Mutating a nanobody against a Corynebacterium DUF2218 protein

Our target is a DUF2218 domain-containing protein from Corynebacterium, possibly just one domain of it: MLYSHALVLTQRPARYGKQMAAHFAHKLETSWDGEMGTLLFVGRGKDCDDPRFAYEGTAVVTMTCVEQGLDIVIDAPEELLSRFEGVVVRHLVRFGASEDLAVTFEQKQRAE

We start from this 123-residue nanobody: QVQLVESGGGLVQAGGSLRLSCAASGFTGSIIVMGWYRQAPGKEREFVAAILWKFGRTYYADSVKGRFTISRDNAKNTVYLQMNSLKPEDTAVYYCAVTLLFRGGRYYIETYWGQGTQVTVSS

The predicted pose of the binder on its target:
Amino acid sequence: MLYSHALVLTQRPARYGKQMAAHFAHKLETSWDGEMGTLLFVGRGKDCDDPRFAYEGTAVVTMTCVEQGLDIVIDAPEELLSRFEGVVVRHLVRFGASEDLAVTFEQKQRAE
Amino acid sequence: QVQLVESGGGLVQAGGSLRLSCAASGFTGSIIVMGWYRQAPGKEREFVAAILWKFGRTYYADSVKGRFTISRDNAKNTVYLQMNSLKPEDTAVYYCAVTLLFRGGRYYIETYWGQGTQVTVSS
């Protein structure tokens, strides 16, 4: 089973995690406790008029503050991983423009 | 092992109502969303409705908004679909789905599907 992972190097991981959760809170179920949080994306079907939700399946983005920055895991159906990588990259790069925040995802195989 | 037990399907006249139920059991993770999908003969499976488990937010396919209502009973790990004003176009096998969150070394999710229950709406 594939998942997507990124480690975003920053001295301000909690700021970006909180900002991501706050930005999406009006559309998604989100959480942020100061050190970790989630964004819950639920597809509304391929025929949904809103293209942001015109897919089937559920994705969870998990953000965790670690020593080097913000650790991000995307768990989703394989065909949707690249979509949600793009969502995360676009928002964090914009939020972190002042420090040229870099976000690079790698897709990994979950063994267990 | 994860089990989803669906019930409530059947044959009904157009304009009628049915109530589907699906109980989830045999899991170690946490439910994060339950929902309903349907597949008519010769068509792809399509989303019908979902309910987020913790806070109860609901989503509906456009074709069923105003006619179908999803609800849950957290204590029984059960989701319901009240289907009103049924149309022949609603004829399909209805599948329950549950998405579970697991904690291992990292959080991950898996989605499980019921066996399906037939809904037939005659004109």
């Amino acid at each position: 089973m594939l998942y997507s992972h990124a480690l975003v190097l920053t001295q301000r991981p909690a700021r970006y995690g909180k900002q991501m959760a706050a930005h999406f809170a009006h559309k998604l179920e989100t959480s942020w406790d100061g050190e970790m949080g989630t964004l819950l994306f639920v597809g509304r079907g391929k025929d949904c008029d809103d293209p942001r939700f015109a897919y089937e399946g559920t994705a969870v983005v998990t953000m965790t503050c670690v020593e080097q920055g913000l650790d991000i895991v995307i768990d989703a159906p394989e065909e949707l991983l690249s979509r949600f990588e793009g969502v995360v990259v676009r928002h964090l790069v914009r939020f972190g423009a002042s420090e040229d925040l870099a976000v690079t995802f790698e897709q990994k195989q979950r063994a267990e | 092992q994860v089990q989803l037990v669906e019930s409530g399907g059947g044959l009904v006249q157009a304009g009628g109502s049915l109530r589907l139920s699906c109980a989830a059991s045999g899991f170690t993770g946490s439910i994060i969303v339950m929902g309903w999908y349907r597949q008519a003969p010769g068509k792809e499976r399509e989303f019908v409705a979902a309910i987020l488990w913790k806070f109860g937010r609901t989503y509906y396919a456009d074709s069923v908004k105003g006619r179908f209502t999803i609800s849950r009973d957290n204590a029984k790990n059960t989701v319901y679909l009240q289907m009103n004003s049924l149309k022949p176009e609603d004829t399909a096998v209805y599948y329950c789905a549950v998405t579970l969150l697991f904690r291992g070394g990292r959080y991950y999710i898996e989605t499980y599907w019921g066996q399906g229950t037939q809904v037939t709406v005659s004109s």

Residues are numbered sequentially along each chain, not by an antibody scheme. All the structures and outcomes here come from computational prediction at the interface, and none is measured.

The site is a face of the target's strands, with neighboring loops. The strands present nonpolar M36, L40, V42, V60 and V73 alongside charged D71, D75 and R110, while the loops add E29, R44 and K46. The nanobody meets this surface with CDR2, CDR3 and part of its framework. We compare each mutant with the reference, the best design so far, beginning with the starting sequence.

1. We begin with T99D and R106E, both in CDR3, and the predicted effect is strongly negative. In the reference, T99 rests against the target's T58, while R106 forms a salt bridge with its D71 and lies against its V73. The mutant cannot be placed reliably on the target. A glutamate facing D71 would plausibly be repelled, but we cannot divide the blame between the two mutations.

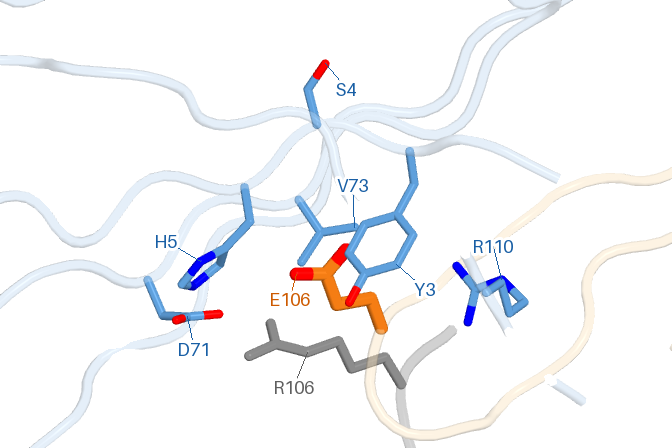
R106E near the target's H5, D71 and V73, with the mutant laid onto the earlier design's pose, the old side chain gray, the new one orange and target residues blue. These views use one predicted model apiece and draw its polar contacts as dashes; the text counts only contacts that most of the models share.

2. With I32L, in CDR1, predicted binding is essentially unchanged. The isoleucine grazes the target's L40 and V60, and the leucine grazes only V60. Neither engages these nonpolar residues much, which may explain the tie. We keep the reference.

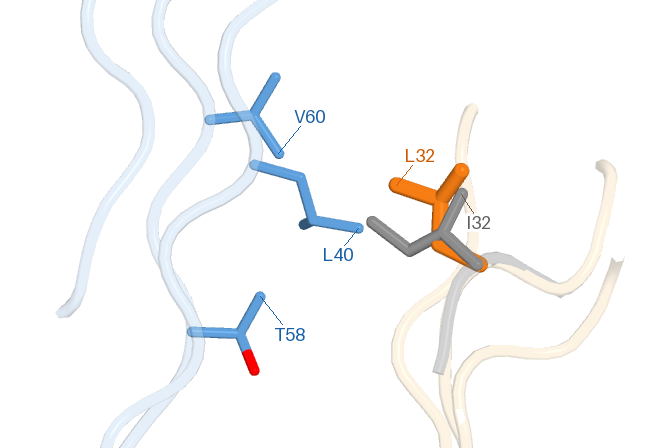
I32L beside the target's L40, T58 and V60.

3. The CDR3 mutation R106A is predicted to impair binding. Alanine has neither the charge to pair with the target's D71 nor the length to cover its V73, and no dependable pose emerges. Simply removing the arginine is costly, which suggests that it helps anchor the loop.

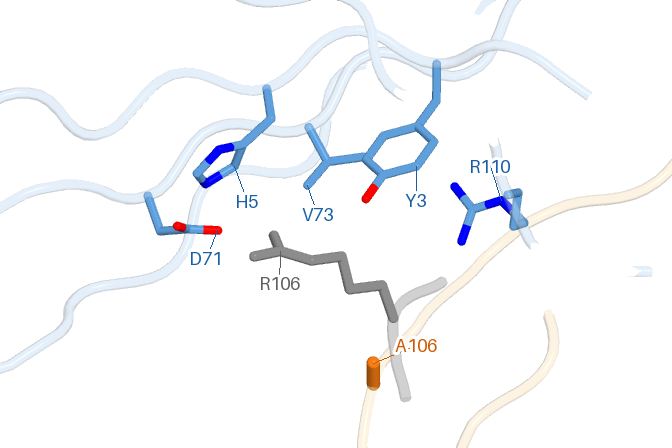
R106A with the target's H5, D71 and V73.

4. Now take R106E alone, which is predicted to bind more weakly. An acid replaces the partner of the target's D71, and the pose is again uncertain. Since alanine also loses, the missing arginine may matter more than any added repulsion. The first mutant's drop is larger, hinting that T99D adds a cost of its own there.

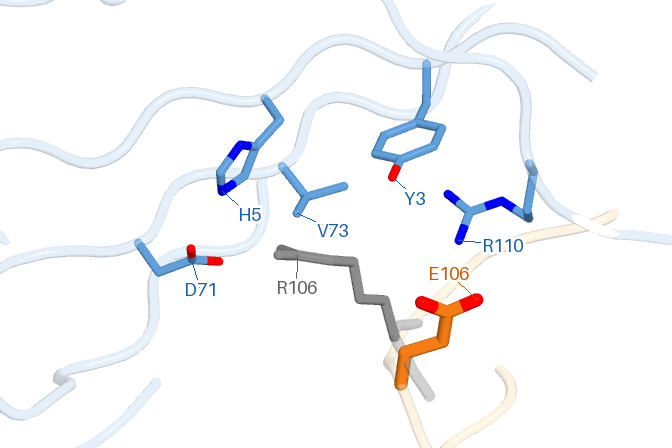
R106E with the target's Y3, H5, D71 and V73.

5. For I109V, further along CDR3, the predicted effect is positive. Like isoleucine, valine sits against the target's V60 and D75 and makes a backbone hydrogen bond to D75. What changes is that the binder's I32 now settles onto V60. Perhaps a side chain one carbon smaller lets the surfaces fit more closely. This mutant becomes the reference.

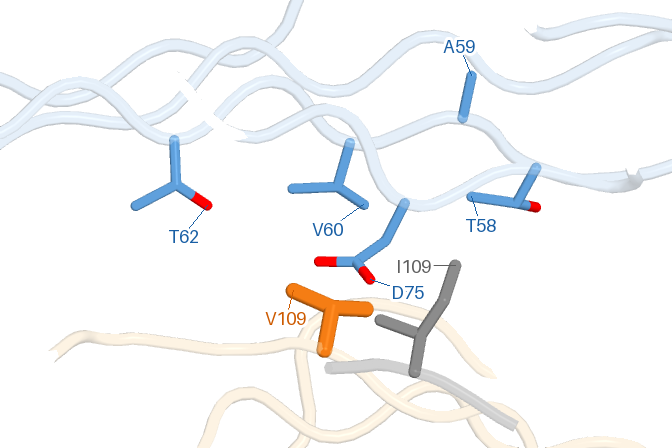
I109V among the target's T58, V60, T62 and D75.

6. In CDR2, K54E is predicted to impair binding. The lysine only brushes the target's E29, but the glutamate puts a negative charge close to that acid. Repulsion is the likely explanation, so even a marginal contact can be sensitive to charge.

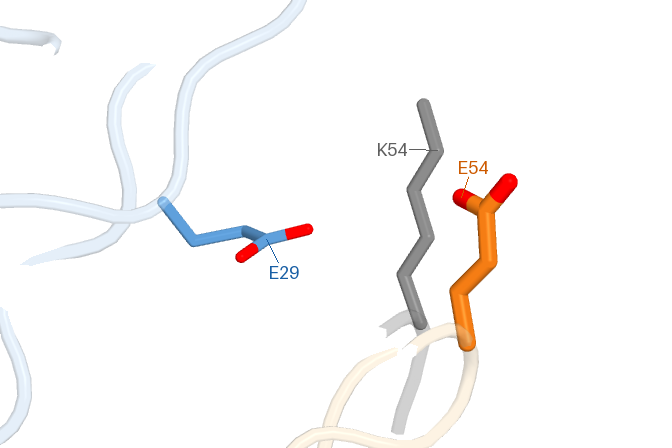
K54E next to the target's E29.

7. Combining R106E and Y107H in CDR3 gives a mutant predicted to bind far more weakly. The reference has R106 paired with the target's D71 and Y107 lying over its M36 and T62, whereas the mutant has no trustworthy pose. We have seen R106E hurt by itself, but the histidine's share is not isolated.

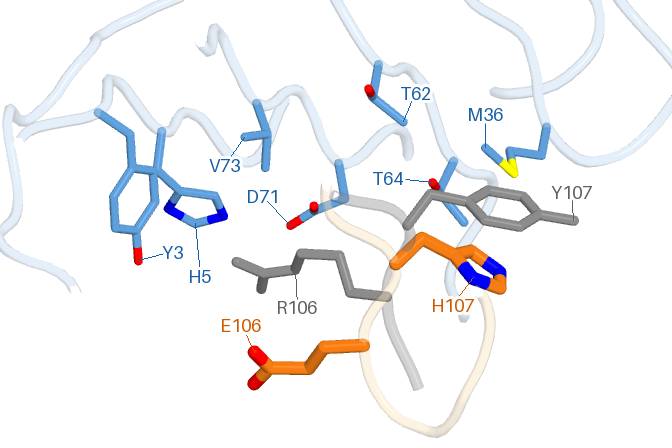
Y107H and R106E near the target's M36, T62, D71 and V73.

8. Back in CDR2, L52M has a strongly negative predicted effect. The leucine nestles against the target's E29 and L40, and with methionine the binding arrangement becomes uncertain. Both side chains are hydrophobic, so the position may need leucine's compact, branched shape.

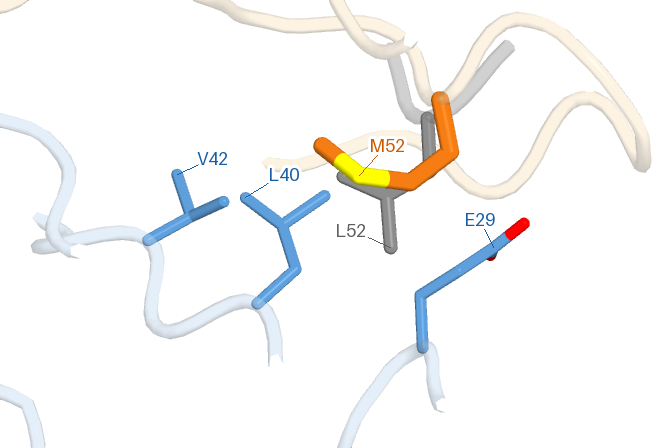
L52M facing the target's E29, L40 and V42.

9. At the same position, L52H is predicted to impair binding severely. A polar ring replaces the leucine that meets the target's E29 and L40, and no reliable pose results. Together with methionine, this suggests a close fit that tolerates little change in shape.

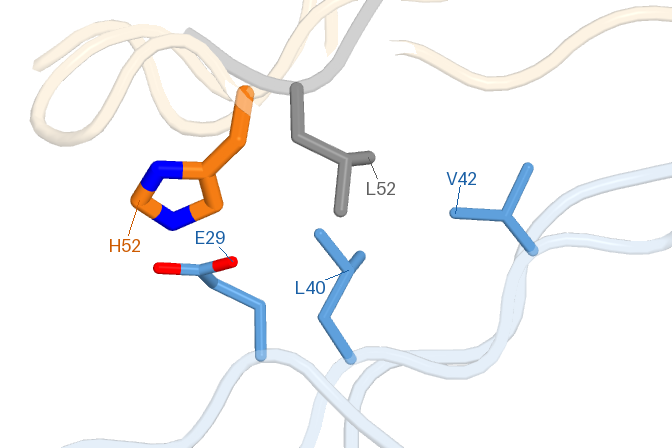
L52H facing the target's E29, L40 and V42.

10. We next pair A50G in CDR2 with Y107N in CDR3, and the predicted effect is sharply negative. In the reference, A50 just reaches the target's V42, and Y107 covers its M36 and T62. The mutant cannot be positioned with confidence. Glycine could loosen CDR2, and asparagine offers less nonpolar surface, but either or both could be responsible.

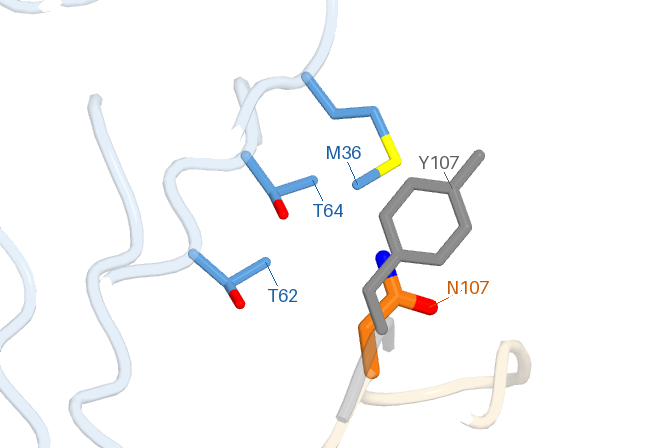
Y107N near the target's M36, T62 and T64.

11. The CDR3 mutant T99A is predicted to bind more weakly. In the current reference, threonine touches the target's T58 and V60 only lightly, and alanine makes no consistent contact. So small a loss does not fully explain the result. Threonine may also support the loop's shape.

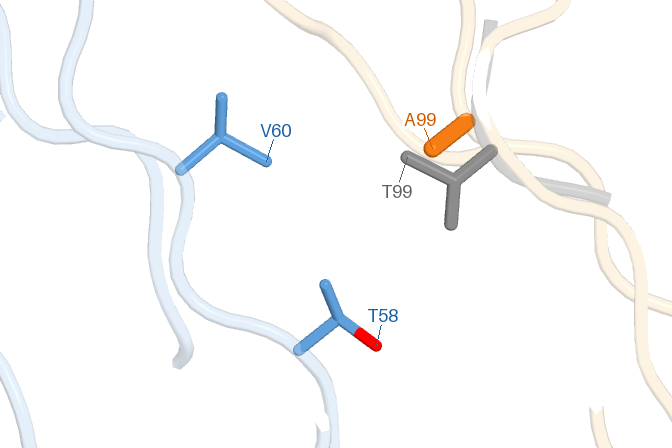
T99A beside the target's T58 and V60.

12. Together, Y59W in CDR2 and Y108D in CDR3 are predicted to impair binding greatly. Each tyrosine lies against a target arginine, Y59 on R44 and Y108 on R110, a common pairing for aromatic rings. The mutant yields no convincing pose. Tryptophan may be too bulky, or aspartate a poor substitute for a ring despite its complementary charge. We cannot tell which.

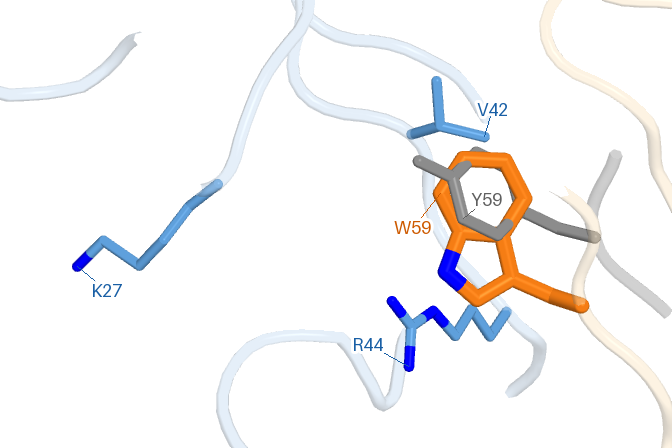
Y59W near the target's K27, V42 and R44.

13. We return to I32L, now in the presence of V109, and the mutant is predicted to bind far more tightly. Where isoleucine leans on the target's V60, leucine engages both V60 and L40, and the binder's V33 also comes onto L40. The backbone hydrogen bond from V109 to the target's D75 is lost, apparently outweighed by better nonpolar packing. The same mutation was neutral earlier, so its value seems to depend on I109V. This is our new reference.

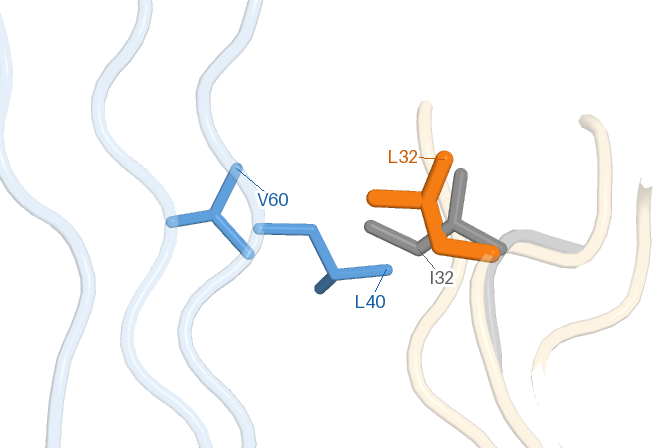
I32L with the target's L40 and V60.

14. Y107F, in CDR3, leaves predicted binding about where it was. Tyrosine now contacts the target's M36, G37, T38 and T62, while phenylalanine retains M36 and T62. The hydroxyl and the extra contacts therefore seem to contribute little. The reference keeps its tyrosine.

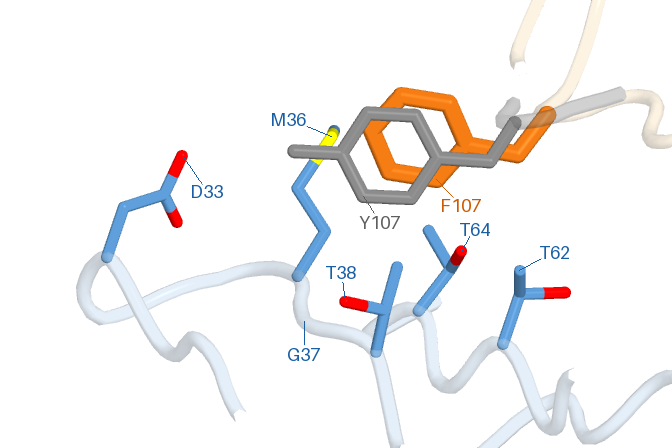
Y107F among the target's M36, G37, T38 and T62.

15. For V33M, in CDR1, the predicted effect is large and negative. Valine sits on the target's L40, but the longer methionine reaches its V42 and T58 instead. The binder's framework residue Y37 loses contact with the target's G57, although V109 recovers its hydrogen bond to D75. Methionine probably disturbs the close fit around L40, and the restored bond does not compensate.

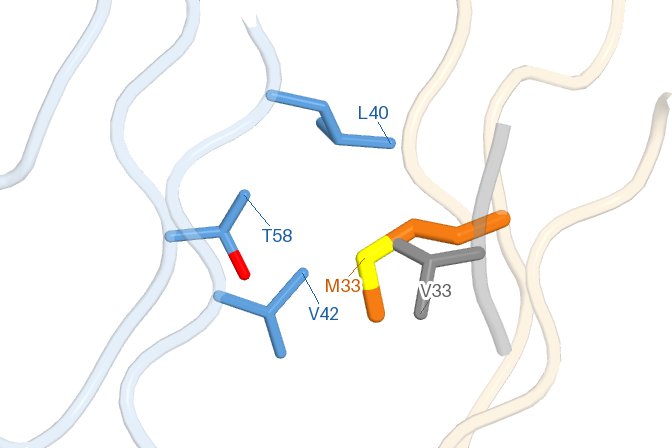
V33M with the target's L40, V42 and T58.

16. The CDR3 pair Y107P and E110H is predicted to improve binding. Of the tyrosine's target contacts, proline keeps only M36. Histidine rests firmly on the target's M1, which glutamate scarcely reaches. The binder's R103 also gains contact with M36, and V109 regains its backbone bond to D75, though R106 now lies near the target's like-charged K108. Proline may stiffen the loop favorably, or histidine may suit M1 better, but neither is tested alone. We carry both forward.

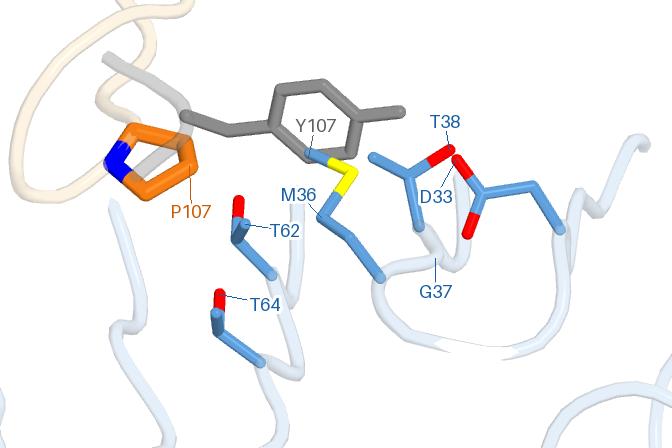
Y107P near the target's D33, M36, T38 and T62.

The best design overall carries I32L, Y107P, I109V and E110H. It has a confidently modelled interface and is predicted to bind far more tightly than the starting nanobody. Its sequence is: QVQLVESGGGLVQAGGSLRLSCAASGFTGSILVMGWYRQAPGKEREFVAAILWKFGRTYYADSVKGRFTISRDNAKNTVYLQMNSLKPEDTAVYYCAVTLLFRGGRPYVHTYWGQGTQVTVSS

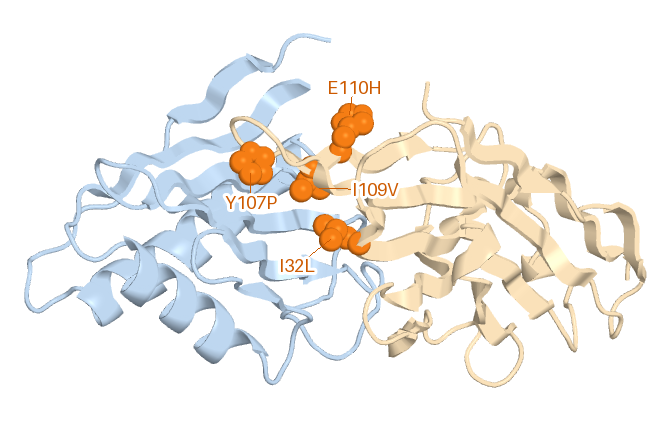
The final complex, with the target pale blue, the binder pale orange and the side chains that differ from the start shown as orange spheres.

So what does this target want? The predictions favor closely fitted aliphatic side chains over its L40 and V60, supplied by the binder's L32, V33, L52 and V109, with L32 paying off once V109 is present. They also favor an arginine at binder position 106, paired with the target's D71, and threonine over alanine at 99.

Position 107 appears not to need an aromatic ring, since proline serves when accompanied by H110. The final model also has the binder's Y59 and Y108 against the target's R44 and R110, and salt bridges from the binder's E44 and R103 to the target's K46 and D33, though none of these is tested individually.

The predictions argue against glutamate at binder position 54, alanine or glutamate at 106, methionine at 33, and methionine or histidine at 52. Around the target's L40, being hydrophobic does not seem to be enough, and the favored side chains are the compact, branched ones.